Mutating a nanobody against a Thermoprotei transcription elongation factor

The surface that this nanobody covered on its target, a transcription elongation factor from Thermoprotei, had two parts. One was a short strand running into a loop of proline, asparagine, cysteine and glycine. The other was a helix with exposed hydrophobic side chains, leading into a stretch rich in acidic residues. All structures here were computed, so every effect on binding is a prediction and not a measurement.

Target sequence: MGRRKKRKKVVPKVVKRLPKIFLCPNCGRQSLSIAMTPIEGSDYSEAVARCGECGLCIKVVVPKLYQPVDAYGKVIDIFESFEGDIEEAISRNECIGGGANTNEPGESGEVPP

Starting nanobody: QVQLVESGGGLVQAGGSLRLSCAASGNIYNIFRMGWYRQTPGSQRELVATIKVKNGNFAGNTNYVDSVKGRFTISGDNAKNTVYLQMSSLKPEDTAVYYCNLRLRDYYIPYFYKYWGQGTQVTVSS

Structure prediction before any mutation:
């Protein structure tokens, strides 16, 4: 941003790693964690976003070099595109997504194990 | 402060029709989705129909529970911040309290505020 800060001379803490705890789109708390697991034999990873407060779970397949912050945008897209009942999915301990990510390679849009 | 006001419920004979309305008022910005849920005593609230906003209009994707497909139609009027549920070929199994639901997208953060109406009773006699 081109905006000049007029704060006292506080040296910002250097963030040496990208965040992996994010704002939950369902409940609004800072409690959505994203875990990245490489998919063996491919250039993709599975990102699993879980909210520790409301129980939201979203899965998406992303390019292997994605960091959690990159996957977060896709997680929000899946939340927005989901047509079903979020609270019912949560109550059934089900993850949303997998089939909603149009960039996933492989068999007929399915997420392989 | 957001308010949802449902109307159009009542008693109707099987095979009949009703039209539910839900008007959203108050600080309404950036509607993401509106819809209808229903609940019978002792059961979990069930999704009935939803409609998303696309390009500022209630012209986005619609979704229905299988049991109402072909009989119920959701639609909206953007100028009135109102959605409708046209219910046709009503069955005794459709008897429930119907609740309006609203999701608003926050302007700055990826959060979708959720609001519920007070509910309107629909009773279908056989």
């Amino acid at each position: 941003m081109g905006r000049r800060k007029k704060r006292k001379k506080v040296v910002p803490k250097v963030v040496k790693r990208l965040p992996k705890i994010f704002l939950c789109p369902n409940c609004g708390r800072q409690s959505l964690s994203i875990a990245m697991t490489p998919i063996e034999g491919s250039d993709y990873s599975e990102a699993v976003a879980r909210c520790g407060e409301c129980g939201l779970c979203i899965k998406v397949v992303v390019p292997k070099l994605y960091q959690p912050v990159d996957a977060y945008g896709k997680v929000i897209d899946i939340f927005e595109s989901f047509e079903g009942d979020i609270e019912e999915a949560i109550s059934r301990n089900e993850c949303i997504g997998g089939g909603a990510n149009t960039n996933e390679p492989g068999e007929s849009g399915e997420v392989p194990p | 402060q957001v308010q949802l006001v449902e109307s159009g419920g009542g008693l109707v004979q099987a095979g009949g029709s009703l039209r539910l309305s839900c008007a959203a008022s108050g600080n309404i910005y950036n509607i993401f989705r509106m819809g209808w849920y229903r609940q019978t005593p002792g059961s979990q609230r069930e999704l009935v129909a939803t409609i998303k906003v696309k390009n500022g209009n209630f012209a986005g994707n619609t979704n229905y529970v299988d049991s109402v497909k072909g009989r119920f139609t959701i639609s909206g009027d953007n100028a009135k911040n109102t959605v409708y549920l046209q219910m046709s070929s009503l069955k005794p199994e459709d008897t429930a309290v119907y609740y309006c639901n609203l999701r608003l997208r926050d302007y700055y953060i990826p959060y979708f505020y959720k609001y519920w109406g007070q509910g309107t009773q629909v009773t279908v006699s056989s």

Residues are numbered sequentially along each chain, without an antibody numbering scheme. In the starting model, the binder's CDR3 loop spanned both parts of the site, while CDR1, CDR2 and several framework residues faced the acidic stretch. Each mutant was made from the best design so far and compared with it.

Arg105Asn, in CDR3, was predicted to make the nanobody a much looser binder. Arg105 had formed a salt bridge with Glu80 on the target's helix, and the mutant could not be placed on the target with confidence. Asparagine is shorter and uncharged, so it probably could not replace that pairing.

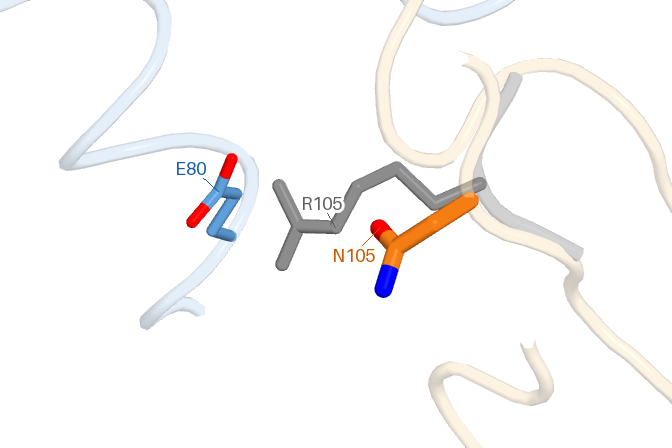
Arg105Asn near target Glu80, overlaid on the earlier pose, with the old side chain in gray, the new one in orange and target residues in blue. The close-ups each come from a single predicted structure, whose polar contacts are dashed; a bond that most other predictions lack is treated as absent in the text.

In simulations of the complex, the CDR3 mutant Lys114Thr bound far less favorably than the starting design. The lysine had made a salt bridge with target Glu87, and no reliable pose emerged with threonine. Losing both reach and positive charge beside an acidic surface may have been responsible.

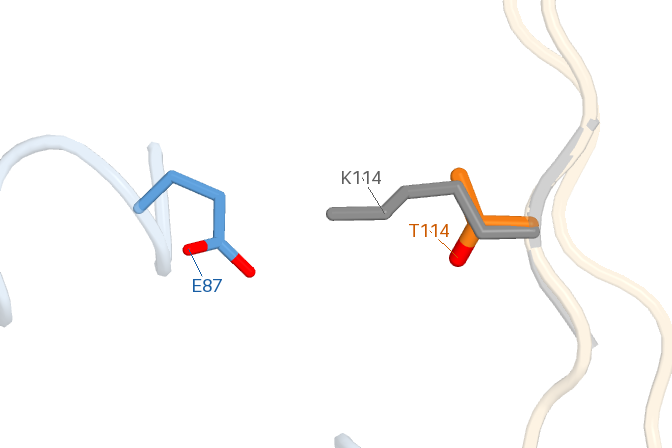
Lys114Thr overlaid on the earlier pose, with target Glu87.

The predicted effect of Arg103His was a large drop in target engagement. This CDR3 arginine had hydrogen-bonded to Asn26 in the target's loop, whereas the mutant's placement was uncertain. Histidine can also form hydrogen bonds, but its short, mostly neutral side chain may have been unable to reach a partner.

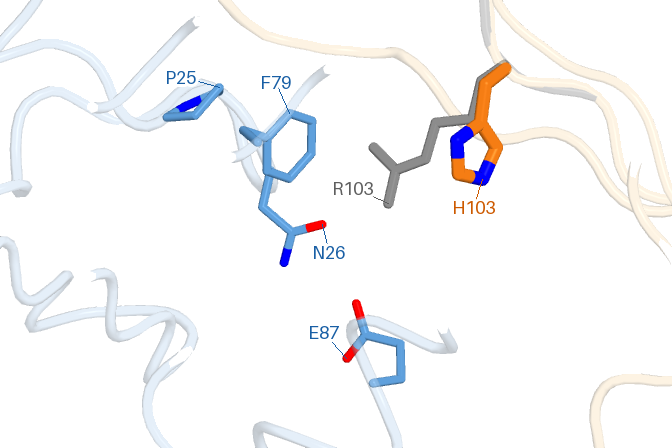
Arg103His overlaid on the earlier pose, with target Pro25, Asn26, Phe79 and Glu87.

The mutant Ile109Trp was classed by the predictions as strongly affinity-reducing. Ile109 in CDR3 had rested against Leu23 on the target's strand, and tryptophan left no dependable model of the complex. Both side chains are hydrophobic, which suggests that the bulk or shape of the indole ring was the difficulty.

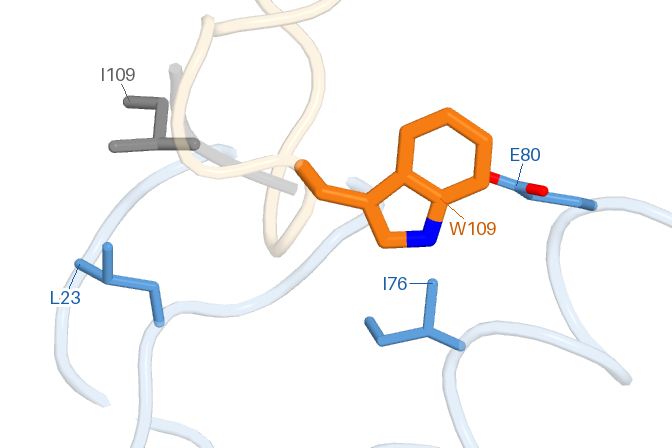
Ile109Trp with target Leu23, Ile76 and Glu80.

When Lys52Tyr was introduced into CDR2, predicted binding declined sharply. The lysine had hydrogen-bonded to the backbone of target Glu80 and lain against target Glu83, forming a salt bridge with it. The mutant had no convincing pose, plausibly because a neutral aromatic ring is a poor substitute for a flexible amine among carbonyls and carboxylates.

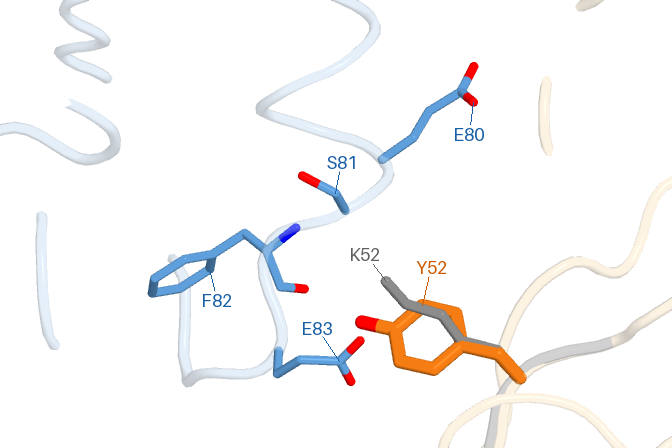
Lys52Tyr overlaid on the earlier pose, with target Glu80, Ser81, Phe82 and Glu83.

Phe112Asp was computed to be highly unfavorable for binding. Phe112 in CDR3 had joined the two parts of the site, nestling against target Pro25, Phe79 and Glu80 while its backbone hydrogen-bonded to that of Pro25. The mutant could not be positioned reliably. Aspartate presumably gave up the aromatic packing and brought a repelling charge toward Glu80. The starting design remained the best so far.

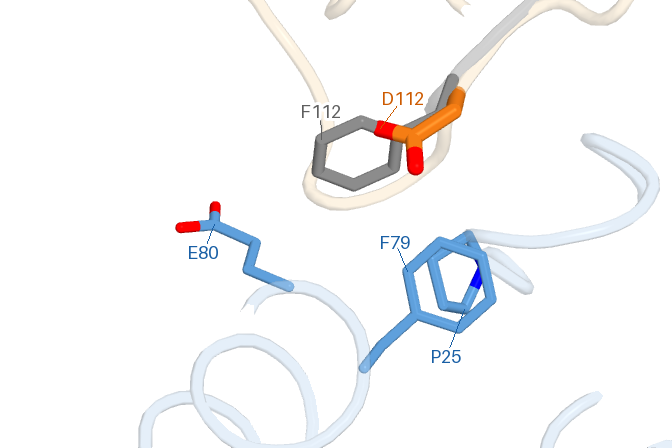
Phe112Asp overlaid on the earlier pose, with target Pro25, Phe79 and Glu80.

Arg33Lys, in CDR1, was predicted to make the nanobody a tighter binder. The arginine had only grazed target Phe82 and Gly84, and the lysine kept the positive charge without making any lasting contact. The contacts therefore did not explain the gain. This mutant became the best design so far, and Lys33 was carried forward.

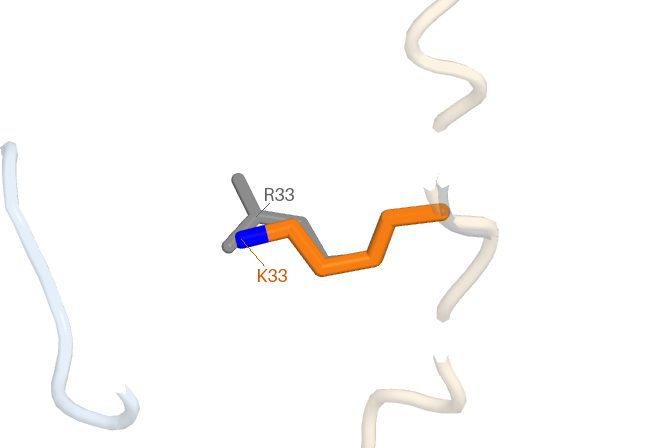
Arg33Lys with the old binder overlaid on the new pose and no target residue close enough to draw.

In simulations, the Tyr111Arg mutant bound far less favorably than the Lys33 design. Tyr111 in CDR3 had lain across target Pro25, Cys27 and Gly28. Arginine still touched Cys27 and Gly28 and added a hydrogen bond to the Cys27 backbone, but it lost the packing against Pro25. Aromatic rings stack well on proline, and the new bond apparently could not compensate for that loss.

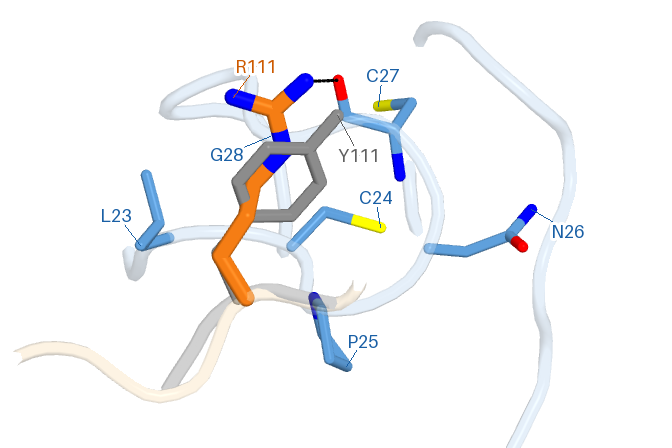
Tyr111Arg with the target segment from Leu23 to Gly28.

The modeled effect of Lys54Ile, in CDR2, was reduced target engagement. Neither side chain made a persistent contact with the target, so the contacts offered no explanation. Weaker long-range attraction to the acidic surface is one possibility.

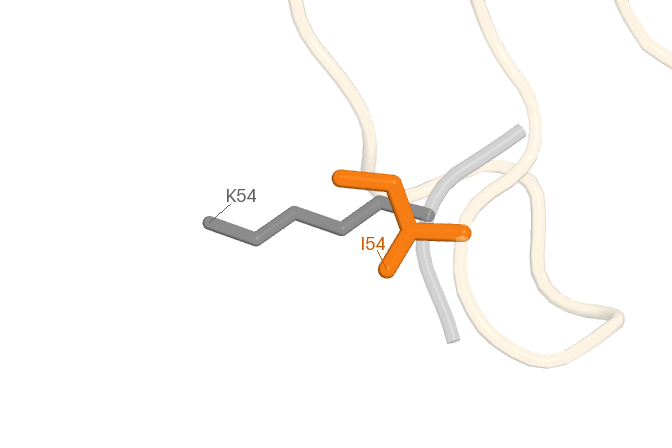
Lys54Ile, with no target residue close enough to draw.

The CDR1 mutant Phe32Arg was predicted to be affinity-reducing. Phenylalanine had leaned on target Glu80, and arginine formed a salt bridge with it instead. Meanwhile, binder Lys52 gained a hydrogen bond to the backbone of target Ser81 but lost its salt bridge with target Glu83. The new charge pair may thus have come at the expense of an existing one, and the mutation was not kept.

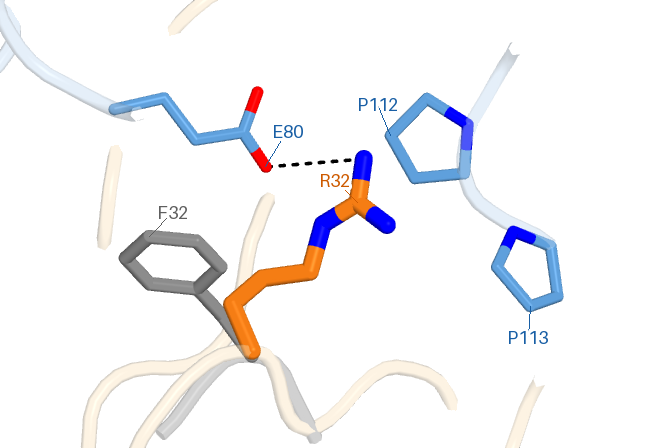
Phe32Arg with target Glu80, Pro112 and Pro113.

When Tyr111Lys was introduced into the Lys33 design, computed binding fell steeply. The tyrosine had covered target Pro25, Cys27 and Gly28, while the lysine mutant had no trustworthy pose. Like arginine, lysine lacks an aromatic face, which this loop seemed to prefer.

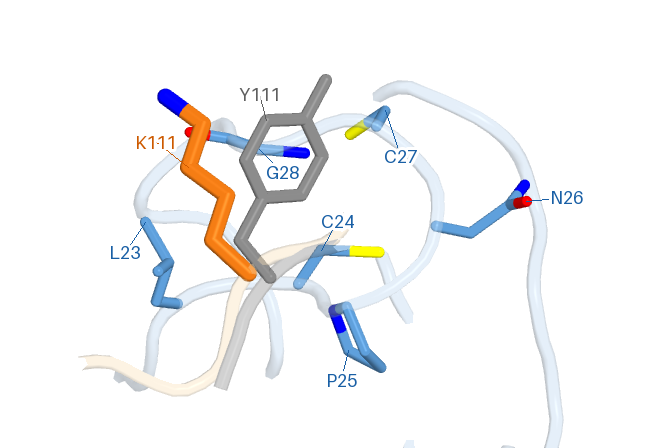
Tyr111Lys overlaid on the earlier pose, with target residues Leu23 to Gly28.

Phe32Asn was predicted to be highly favorable for binding. In place of a ring resting on target Glu80, asparagine offered that residue a hydrogen bond. Binder Lys52 kept its salt bridge with target Glu83 and now also touched target Ser81 and hydrogen-bonded to its backbone. Binder Arg103 exchanged its hydrogen bonding with target Asn26 for a bond to the Glu80 backbone, and binder Lys114 lost its salt bridge with target Glu87.

A small neutral amide may have satisfied Glu80 while letting the neighboring basic side chains settle around it, which the larger, charged arginine perhaps did not allow. With so many contacts moving together, the gain could not be assigned to any one bond. This mutant, carrying Phe32Asn + Arg33Lys, became the best design so far.

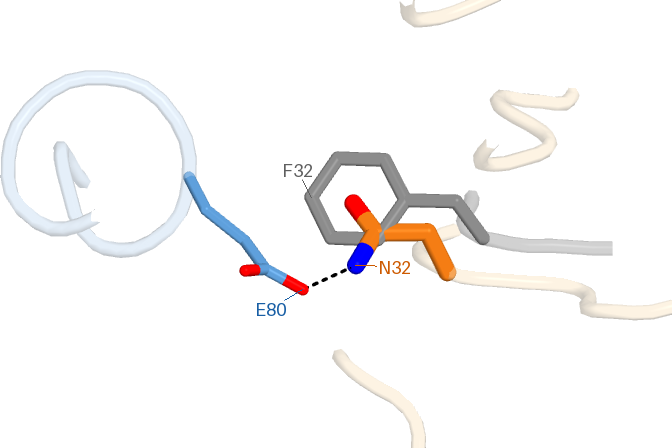
Phe32Asn with target Glu80.

Tyr111Thr was predicted to make this new design a much looser binder. Tyrosine had covered target Pro25, Asn26, Cys27 and Gly28, whereas threonine only brushed Leu23, Cys24, Pro25 and Gly28. Binder Leu47 also lost its packing against target Asp85, and binder Lys114 lost the hydrogen bond it had been making to the backbone of target Asn26. Threonine was probably too small to span the loop.

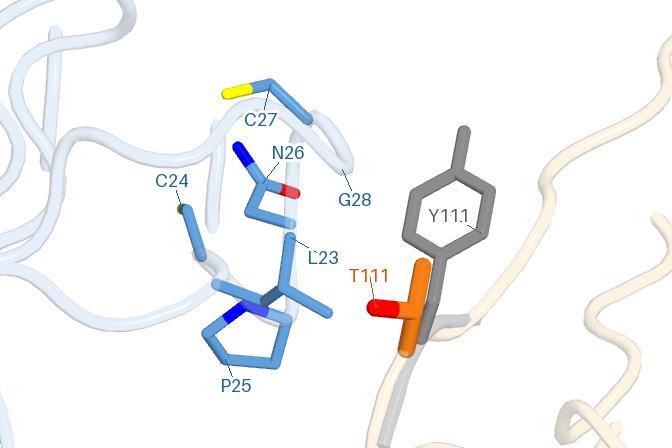
Tyr111Thr with target residues Leu23 to Gly28.

In simulations of the complex, the CDR3 mutant Pro110Gly bound far less favorably than the best design so far. Proline had sat against Tyr72 and Ile76 on the target's helix, and with glycine the binder's placement became uncertain. Removing the ring probably cost both this packing and some of the loop's rigidity.

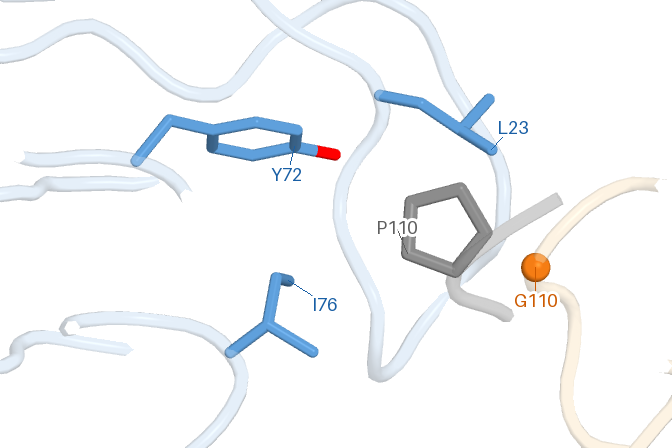
Pro110Gly overlaid on the earlier pose, with target Leu23, Tyr72 and Ile76.

Tried again, now on top of Phe32Asn + Arg33Lys, Tyr111Arg greatly reduced predicted target engagement. Arginine again touched target Cys27 and Gly28 and bonded to the Cys27 backbone, but it gave up the tyrosine's packing against Pro25 and Asn26.

The whole pose also shifted. Binder Arg45 gained a salt bridge with target Asp85, binder Thr50 hydrogen-bonded to target Glu83, and binder Arg103 settled against target Glu80. In exchange, binder Leu47 left Asp85, and binder Lys52 lost its bonds to the target backbone at Glu80 and Ser81. The new polar contacts apparently did not repay what was displaced.

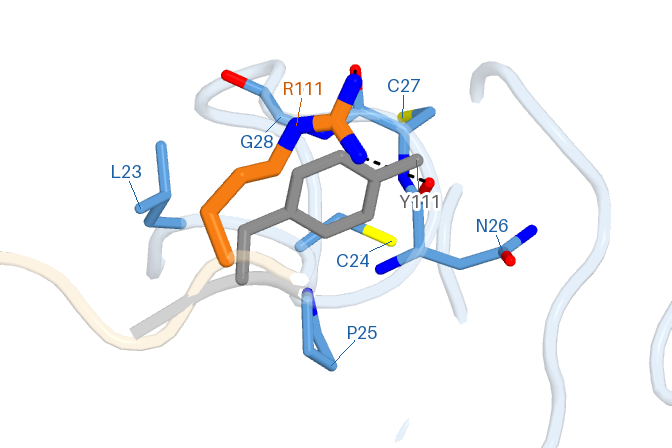
Tyr111Arg with the old binder overlaid on the new pose, beside target residues Leu23 to Gly28.

The mutant Pro110Met was predicted to be strongly affinity-reducing. Where proline had fitted against target Tyr72 and Ile76, methionine yielded no reliable model of the complex. Since a flexible hydrophobic side chain also fared poorly, as glycine had, proline's compact shape and restraint of the backbone seemed to matter more than hydrophobicity alone.

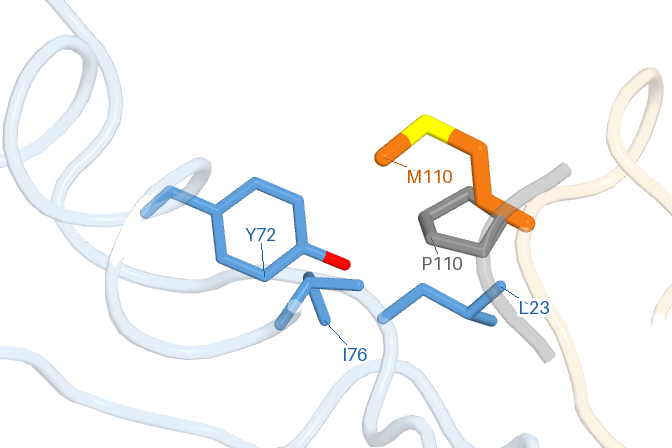
Pro110Met overlaid on the earlier pose, with target Leu23, Tyr72 and Ile76.

The best design overall carried Phe32Asn + Arg33Lys. It was predicted to bind far better than the starting nanobody, and its interface was modeled with confidence.

Final nanobody: QVQLVESGGGLVQAGGSLRLSCAASGNIYNINKMGWYRQTPGSQRELVATIKVKNGNFAGNTNYVDSVKGRFTISGDNAKNTVYLQMSSLKPEDTAVYYCNLRLRDYYIPYFYKYWGQGTQVTVSS

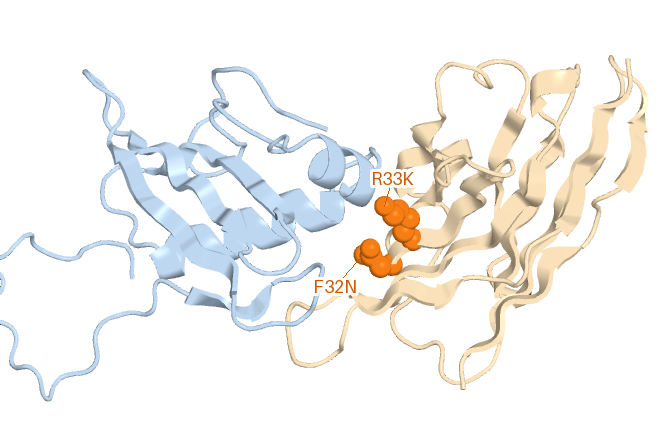
The whole final complex, with the target in pale blue, the binder in pale orange and the side chains introduced by Phe32Asn + Arg33Lys as orange spheres.

Against this target, the predictions favored a closely fitted CDR3: a moderately sized aliphatic Ile109 on target Leu23, a rigid Pro110 on target Tyr72 and Ile76, an aromatic Tyr111 across target Pro25 to Gly28, and Phe112 against target Pro25, Phe79 and Glu80. Around target Glu80, Ser81 and Glu83, they favored positive charges and hydrogen-bond donors, supplied by binder Lys52, Arg103, Arg105 and the small, neutral Asn32. Lysine was also preferred at binder position 114, which finally bonded to the backbone of target Asn26, and at positions 33 and 54, where no contact explained the preference. The binder's framework contributed Leu47, Asn61 and Asn63 along target Glu83 to Asp85, although these were never varied.

The changes to avoid, according to the predictions, were neutralizing those basic residues, enlarging binder position 109 to tryptophan, replacing the proline at 110, and trading the rings at 111 and 112 for polar or charged side chains. Arginine at binder position 32 or 111 was also disfavored despite its new polar bond, so an added contact had to be weighed against the ones it displaced.